The target is an RNA polymerase sigma-70 region 4 domain-containing protein from Nitrospirota.

Target sequence: MAEKWYDDLPDDAFLTETDKAYEKAVSTIRDGLNKGLDFDSACAAIEAKNEEMRRHIIDDMLKVLIAEEHFTKNVTLAELAEKLKVSADRLESAKAEMLEDVKNSSIKAFYKSLKPGNA

Starting minibinder: MIFRIIIIFIKDFSKDFKEFGKKTLKKILQELIEELKEEEKENGSDFGGEIIALESFLASLVN

Structure prediction before any mutation:
Amino acid sequence: MAEKWYDDLPDDAFLTETDKAYEKAVSTIRDGLNKGLDFDSACAAIEAKNEEMRRHIIDDMLKVLIAEEHFTKNVTLAELAEKLKVSADRLESAKAEMLEDVKNSSIKAFYKSLKPGNA
Amino acid sequence: MIFRIIIIFIKDFSKDFKEFGKKTLKKILQELIEELKEEEKENGSDFGGEIIALESFLASLVN
């Protein structure tokens, strides 16, 4: 019997934001990177409701690239930093935040599955 | 946070999204588990509950 792991994803982060805004911003950044822009230049073209949302999208996109290139394709963070023209320290910090987010979400999901509902 | 990243992955890799995102999440979980086990050895910290939770979650992702 297959489990739908993504059905249990927490939905409290950008609940009031649309997934379409994230999809559009991701596509914009990818298009810029494919054209040879550095990461910051590619991000400059995105549209966001406000600077807080813009910052969250850019931070999330860096984590997406780490997941795609580093974890899935085995590109080193040093190679990715050179490709994106970002500092290795920035990528190490983004990776550390990503790992902490995954740890907290996974532990929360595990304990939620042990308890038959809340109050 | 990371689950929004996975949702974005899913939308970008529509036909293979479950396998691609699951594979990535497995690798991330494996690195987390290794880090916690090393911290237990070095610091004497007790992450037993966290490691069990992460290993159980990792096992649930196996096809």

All structures and binding outcomes here are computed predictions, and none comes from an assay.

The first mutant has serine in place of Met1 and valine in place of Gly49, and its predicted binding is superior to the starting design's. Gly49, in the binder's third helix, only grazes the target's Tyr111, whereas valine supplies a small hydrophobic side chain that rests against it. Ser1 brushes the target's Asp101, and binder Arg4 gains a salt bridge to the target's Asp60. Either change could be responsible, and both enter the running best.

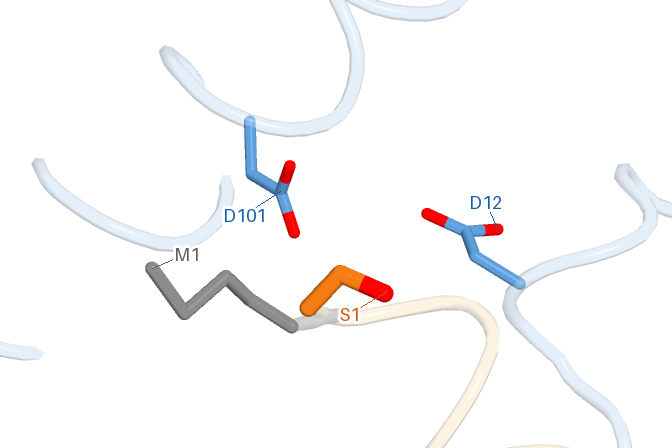
Serine in place of Met1 near the target's Asp12 and Asp101, with the old side chain gray, the new one orange and target residues blue. Only one of the repeated predictions is pictured each time, with dashes for its possible hydrogen bonds; the text goes by what most predictions agree on, which may be fewer bonds.

With phenylalanine in place of Glu50 and methionine in place of Leu54, the binder is predicted to hold the target far more loosely. Glu50 had lain against the target's Ile107, with Leu54 just reaching its Lys103 and Ser106. The mutant cannot be placed on the target reliably, so crowding along the third helix is only a guess.

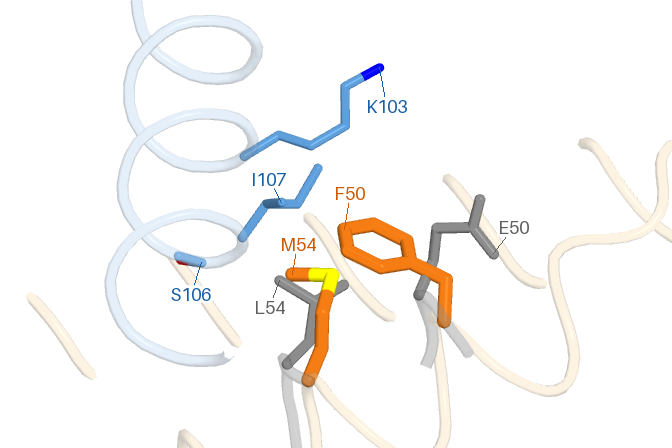
Phenylalanine in place of Glu50 and methionine in place of Leu54, with the target's Lys103, Ser106 and Ile107.

Aspartate in place of both Phe9 and Glu19 is flagged as a predicted affinity loss. Phe9, in the first helix, had covered the target's Arg30, Val64 and Glu68, while Glu19 sat near the like-charged target Glu3. Neither aspartate finds a lasting partner, the binder shifts, and its Arg4 loses the salt bridge. Giving up the ring's contacts may be costly in this arrangement, though the two changes can't be separated.

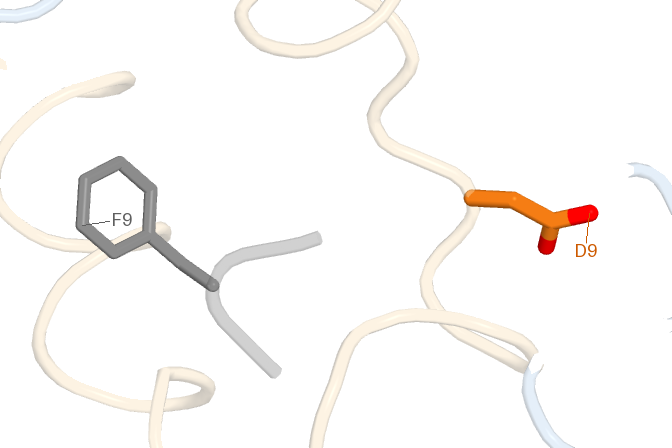
Aspartate in place of Phe9, with the old binder laid onto the new pose and no target residue close enough to draw.

Set against the running best, phenylalanine in place of Glu50 on its own gives inferior predicted binding. The glutamate had touched the target's Ile107, and again no trustworthy arrangement emerges for the mutant. This change is therefore enough to hurt, perhaps because a rigid ring fits poorly where a flexible, charged side chain sat.

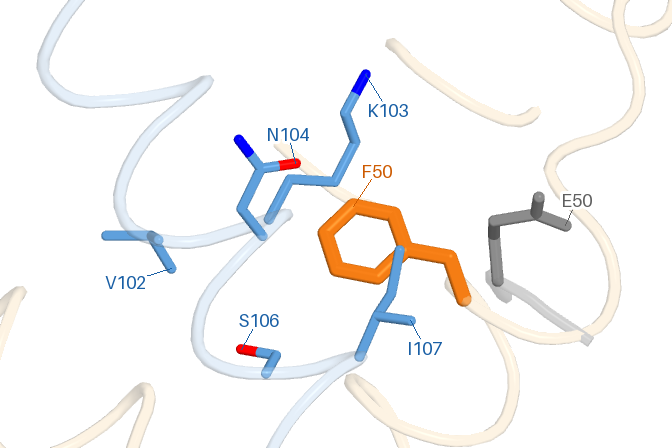
Phenylalanine in place of Glu50, laid onto the earlier design's pose, with the target's Lys103, Ser106 and Ile107.

Once proline is adopted in place of Lys27 and valine in place of Leu61, the binder is expected to grip more tightly. Lys27, in the second helix, had hydrogen-bonded to the target's Asn74 and the backbone of its Phe71. Proline gives up those bonds but stays against Phe71, and Val61 keeps leucine's contact with the target's Trp5. Binder Phe20 moves over to that Trp5, Phe17 reaches the target's Leu9, and Thr24 hydrogen-bonds to its Thr72. Proline tends to bend helices, so it may reseat this one. Both changes are carried forward.

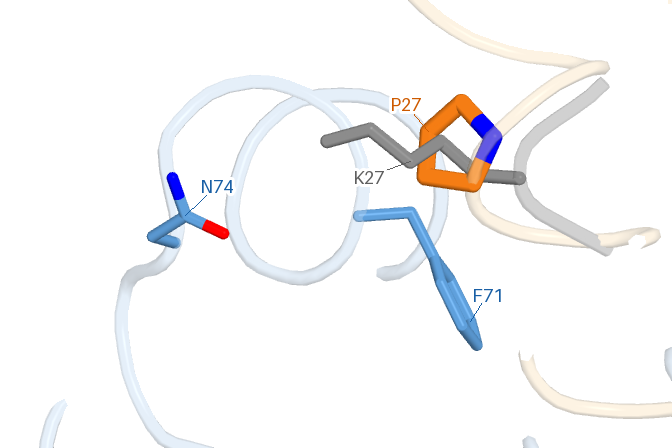
Proline in place of Lys27, with the target's Phe71 and Asn74.

Isoleucine in place of Lys11 with phenylalanine in place of Pro27 draws a flag for lower predicted affinity. Isoleucine cannot replace lysine's salt bridge to the target's Glu23. Phe27 touches the target's Thr72 as well as Phe71, but binder Phe17 and Phe20 both leave the target's Trp5. Losing either the charge pair or that aromatic cluster could explain the drop.

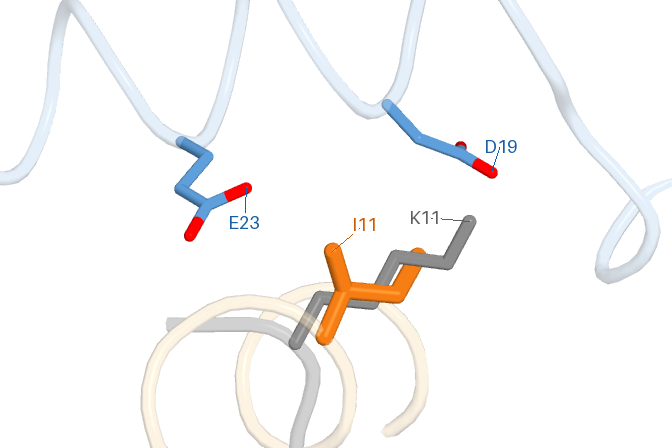
Isoleucine in place of Lys11, with the old binder laid onto the new pose, beside the target's Asp19 and Glu23.

The next mutant has valine in place of Ile8, serine in place of Thr24 and glutamine in place of Glu50, and its computed binding is far inferior to the running best's. Val8 still meets the target's Tyr22 and Val26. Ser24 keeps the hydrogen bond to the target's Thr72 but, lacking threonine's methyl group, loses its Ala67. Neutral Gln50 keeps the target's Ile107 and loses its Lys103. These small losses may add up, but they don't clearly account for so large a fall.

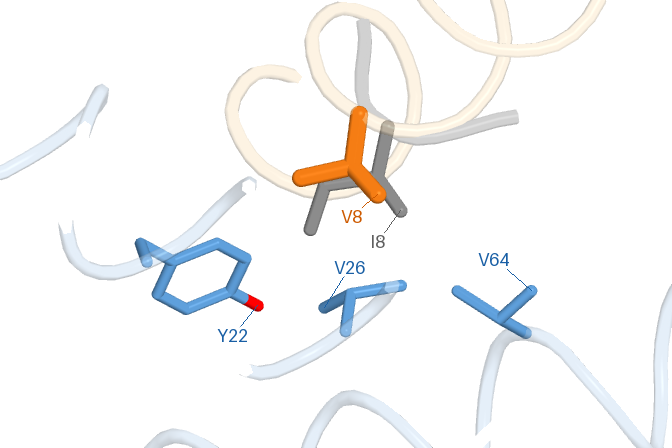
Valine in place of Ile8, with the target's Tyr22, Val26 and Val64.

With glycine in place of Phe17 and aspartate in place of Glu31, the modelled hold on the target is much looser. Phe17 had nestled among the target's Trp5, Tyr6 and Leu9, and glycine has no side chain to offer them. Asp31 still touches the target's Phe71 but loses glutamate's salt bridge to its Lys95, presumably for lack of reach. Both losses could matter.

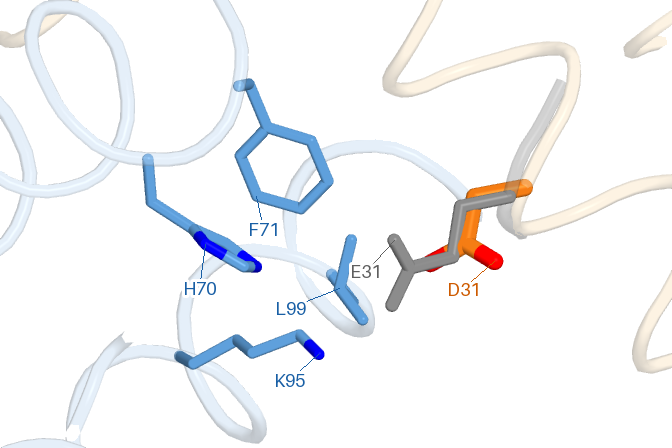
Aspartate in place of Glu31, with the target's Phe71 and Lys95.

Tryptophan in place of Ile28 and alanine in place of Val49 are flagged together for a large predicted affinity loss. Ile28 had fitted among the target's Phe71, Met98 and Val102, and Val49 against its Tyr111. The mutant has no dependable position on the target. Tryptophan may overfill the first site, and alanine may offer too little at the second.

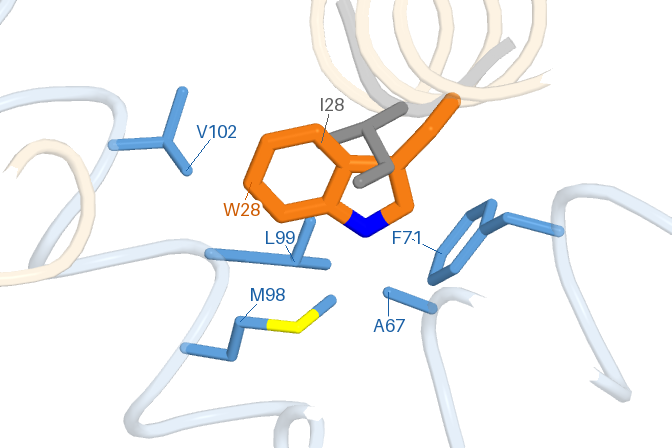
Tryptophan in place of Ile28, laid onto the earlier design's pose, with the target's Phe71, Met98 and Val102.

Serine in place of Asp12 gives predicted binding about equal to the running best's. The salt bridge to the target's Arg30 disappears, and serine only skims that residue and nearby Val26. This charge pair seems to contribute little, as is common where water competes for both partners. Asp12 stays.

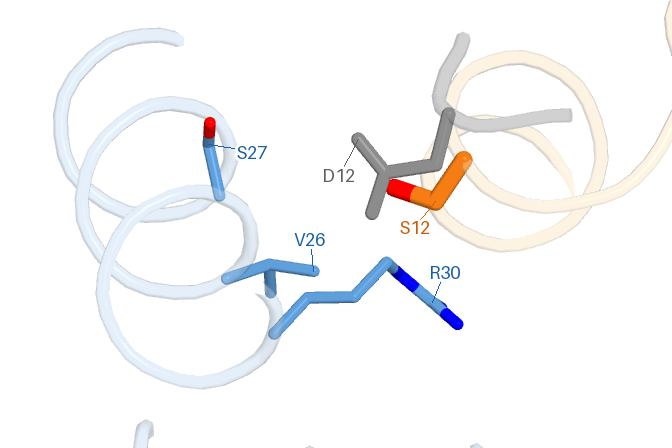
Serine in place of Asp12, with the target's Val26, Ser27 and Arg30.

Given tyrosine in place of Lys18 and isoleucine in place of Val49, the binder is predicted to bind more loosely. Tyr18 removes a like-charge pairing with the target's Lys4 and trades contact with its Tyr6 for Trp5. Ile49 meets the target's Tyr111 as valine did, while binder Leu54 slips off the target's Ser106. The contacts offer no clear explanation.

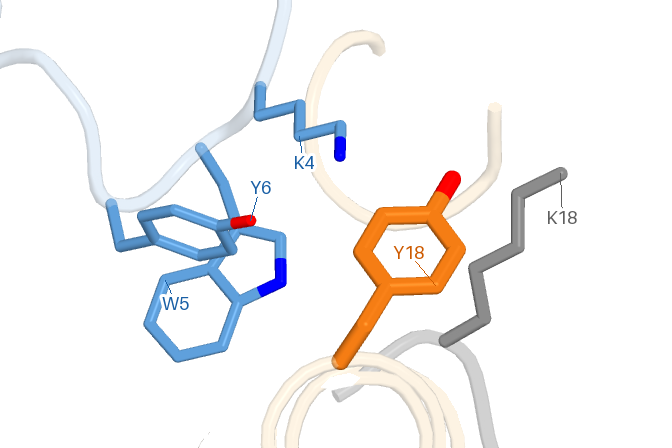
Tyrosine in place of Lys18, with the target's Lys4, Trp5 and Tyr6.

Glutamate in place of Arg4 with leucine in place of Glu31 is flagged as weakening predicted affinity. Arg4 had leaned on the target's Tyr22 and paired with its Asp60. Glu4 hydrogen-bonds to the target's His56 but puts a negative charge beside that aspartate. Leu31 adds contact with the target's Leu99 and forfeits the bridge to its Lys95. The new contacts apparently don't repay the lost charge pairs.

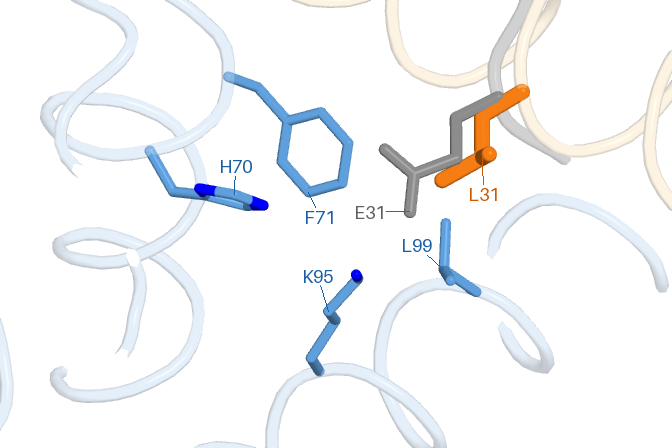
Leucine in place of Glu31, with the target's Phe71, Lys95 and Leu99.

Alanine in place of Leu54, set against the running best, shows superior predicted binding and is kept. Leucine had pressed on the target's Ser106, which alanine hardly reaches. However, binder Ala53 now meets that serine, and binder Leu29 meets the target's Val102. Since this is a single change, the gain is its own, probably because less bulk lets the neighboring residues settle closer.

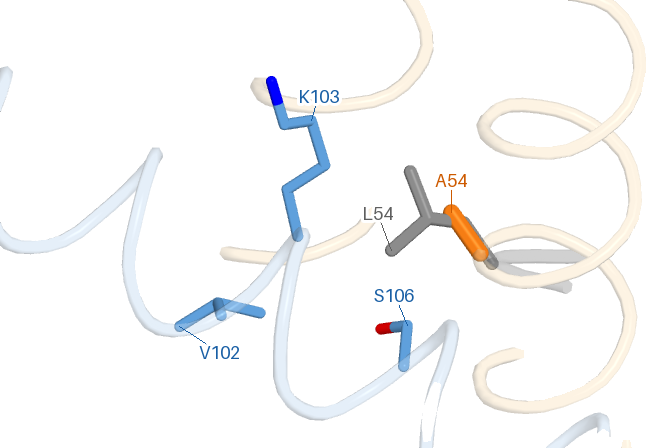
Alanine in place of Leu54, with the target's Val102, Lys103 and Ser106.

With methionine in place of Leu25 and phenylalanine in place of Leu32, the binder's expected grip is far looser. Met25 makes only faint contact with the target's Trp5, where leucine sat firmly. Phe32 meets the same target residues as leucine (Leu99, Val102 and Lys103), but binder Ile28 loses that Val102. The ring may prop the second helix away, though the methionine could also be to blame.

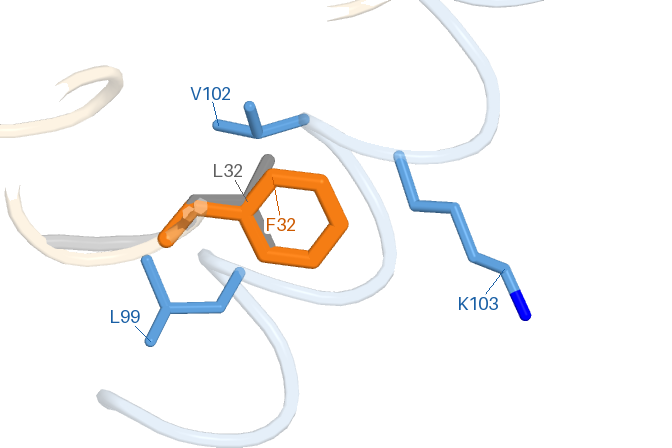
Phenylalanine in place of Leu32, with the target's Leu99, Val102 and Lys103.

The flag on phenylalanine in place of Ile28 with glutamine in place of Glu35 is a large predicted affinity loss. Position 35 grazes the target's Leu99 either way. Phe28 keeps isoleucine's target partners and adds Leu99, so touching more is no guarantee of a better fit. Together with the tryptophan mutant, this suggests the site dislikes aromatic bulk, although neither ring is tried alone.

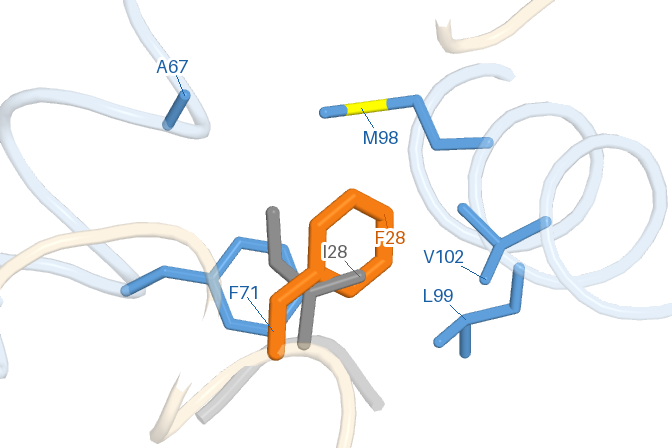
Phenylalanine in place of Ile28, with the target's Phe71, Met98, Leu99 and Val102.

A mutant with leucine in place of Ile2, aspartate in place of Phe9 and glutamate in place of Ser45 has predicted binding superior to the running best's, and all three changes are kept. The binder shifts, and Leu2 rests on the target's Met98, whereas isoleucine only brushed its Ser105. Asp9 forms a salt bridge with the target's Arg30, despite lying near its Glu68. Loop position 45 has no lasting target contact either way. Binder Phe3 also gains the target's Val102, and Ile5 its Tyr22.

Why does Asp9 appear in a gain here and a loss earlier? By this stage Phe9 has no stable contact to give up, and this time the aspartate finds a partner. That may be the difference, but the accompanying changes differ too.

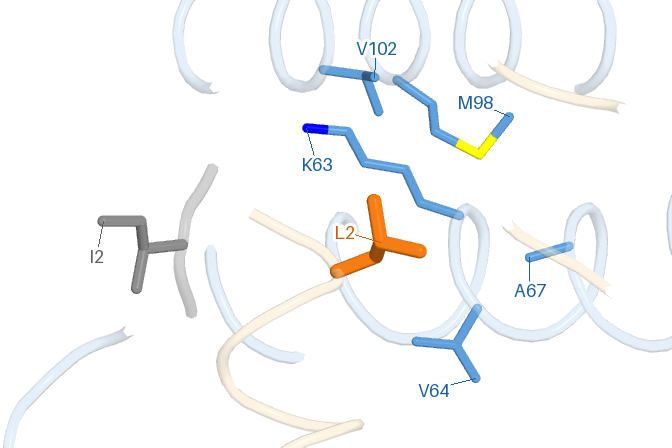
Leucine in place of Ile2, with the old binder laid onto the new pose, among the target's Val64, Met98 and Val102.

That mutant is the best overall, with far better predicted binding than the start and a confidently modelled interface. It carries Ser1, Leu2, Asp9, Pro27, Glu45, Val49, Ala54 and Val61.

Final sequence: SLFRIIIIDIKDFSKDFKEFGKKTLKPILQELIEELKEEEKENGEDFGVEIIAAESFLASVVN

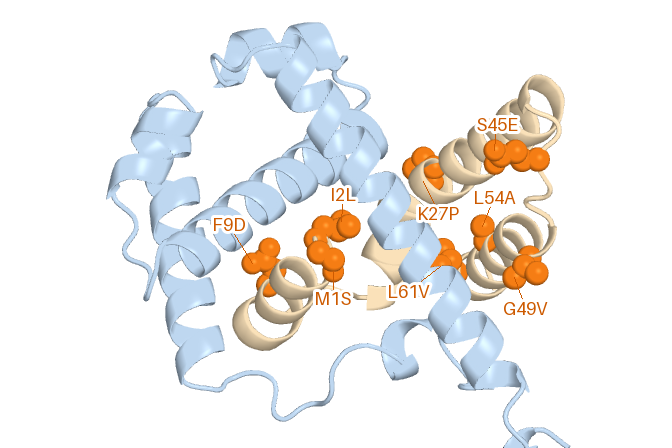
The whole final complex, with the target pale blue, the binder pale orange and side chains that differ from the start as orange spheres.

For this target, the predictions favor a mostly hydrophobic interface with closely matched side-chain sizes. The target's Trp5, Tyr6 and Leu9 patch suits aromatics at binder positions 17 and 20, backed by Leu25, Phe57 and Val61. Its Phe71, Met98, Leu99 and Val102 surface suits aliphatic residues at 2, 28 and 32, with proline at 27 and threonine at 24 alongside. Binder Ile5 and Ile8 cover the target's Tyr22. Along the target's Ser106 to Tyr111 stretch, the preference is for small residues: valine at binder position 49 and alanine at 53 and 54.

Among charges, the predictions favor keeping binder Glu31 opposite the target's Lys95, Glu50 beside its Lys103, and Arg4 near its acidic residues (Asp19 in the final model), while Asp12 looks dispensable. They argue against aromatic rings at binder positions 28, 32 and 50, removing the ring at 17, and a negative charge at 4. Of those warnings, only phenylalanine at 50 rests on a change made alone.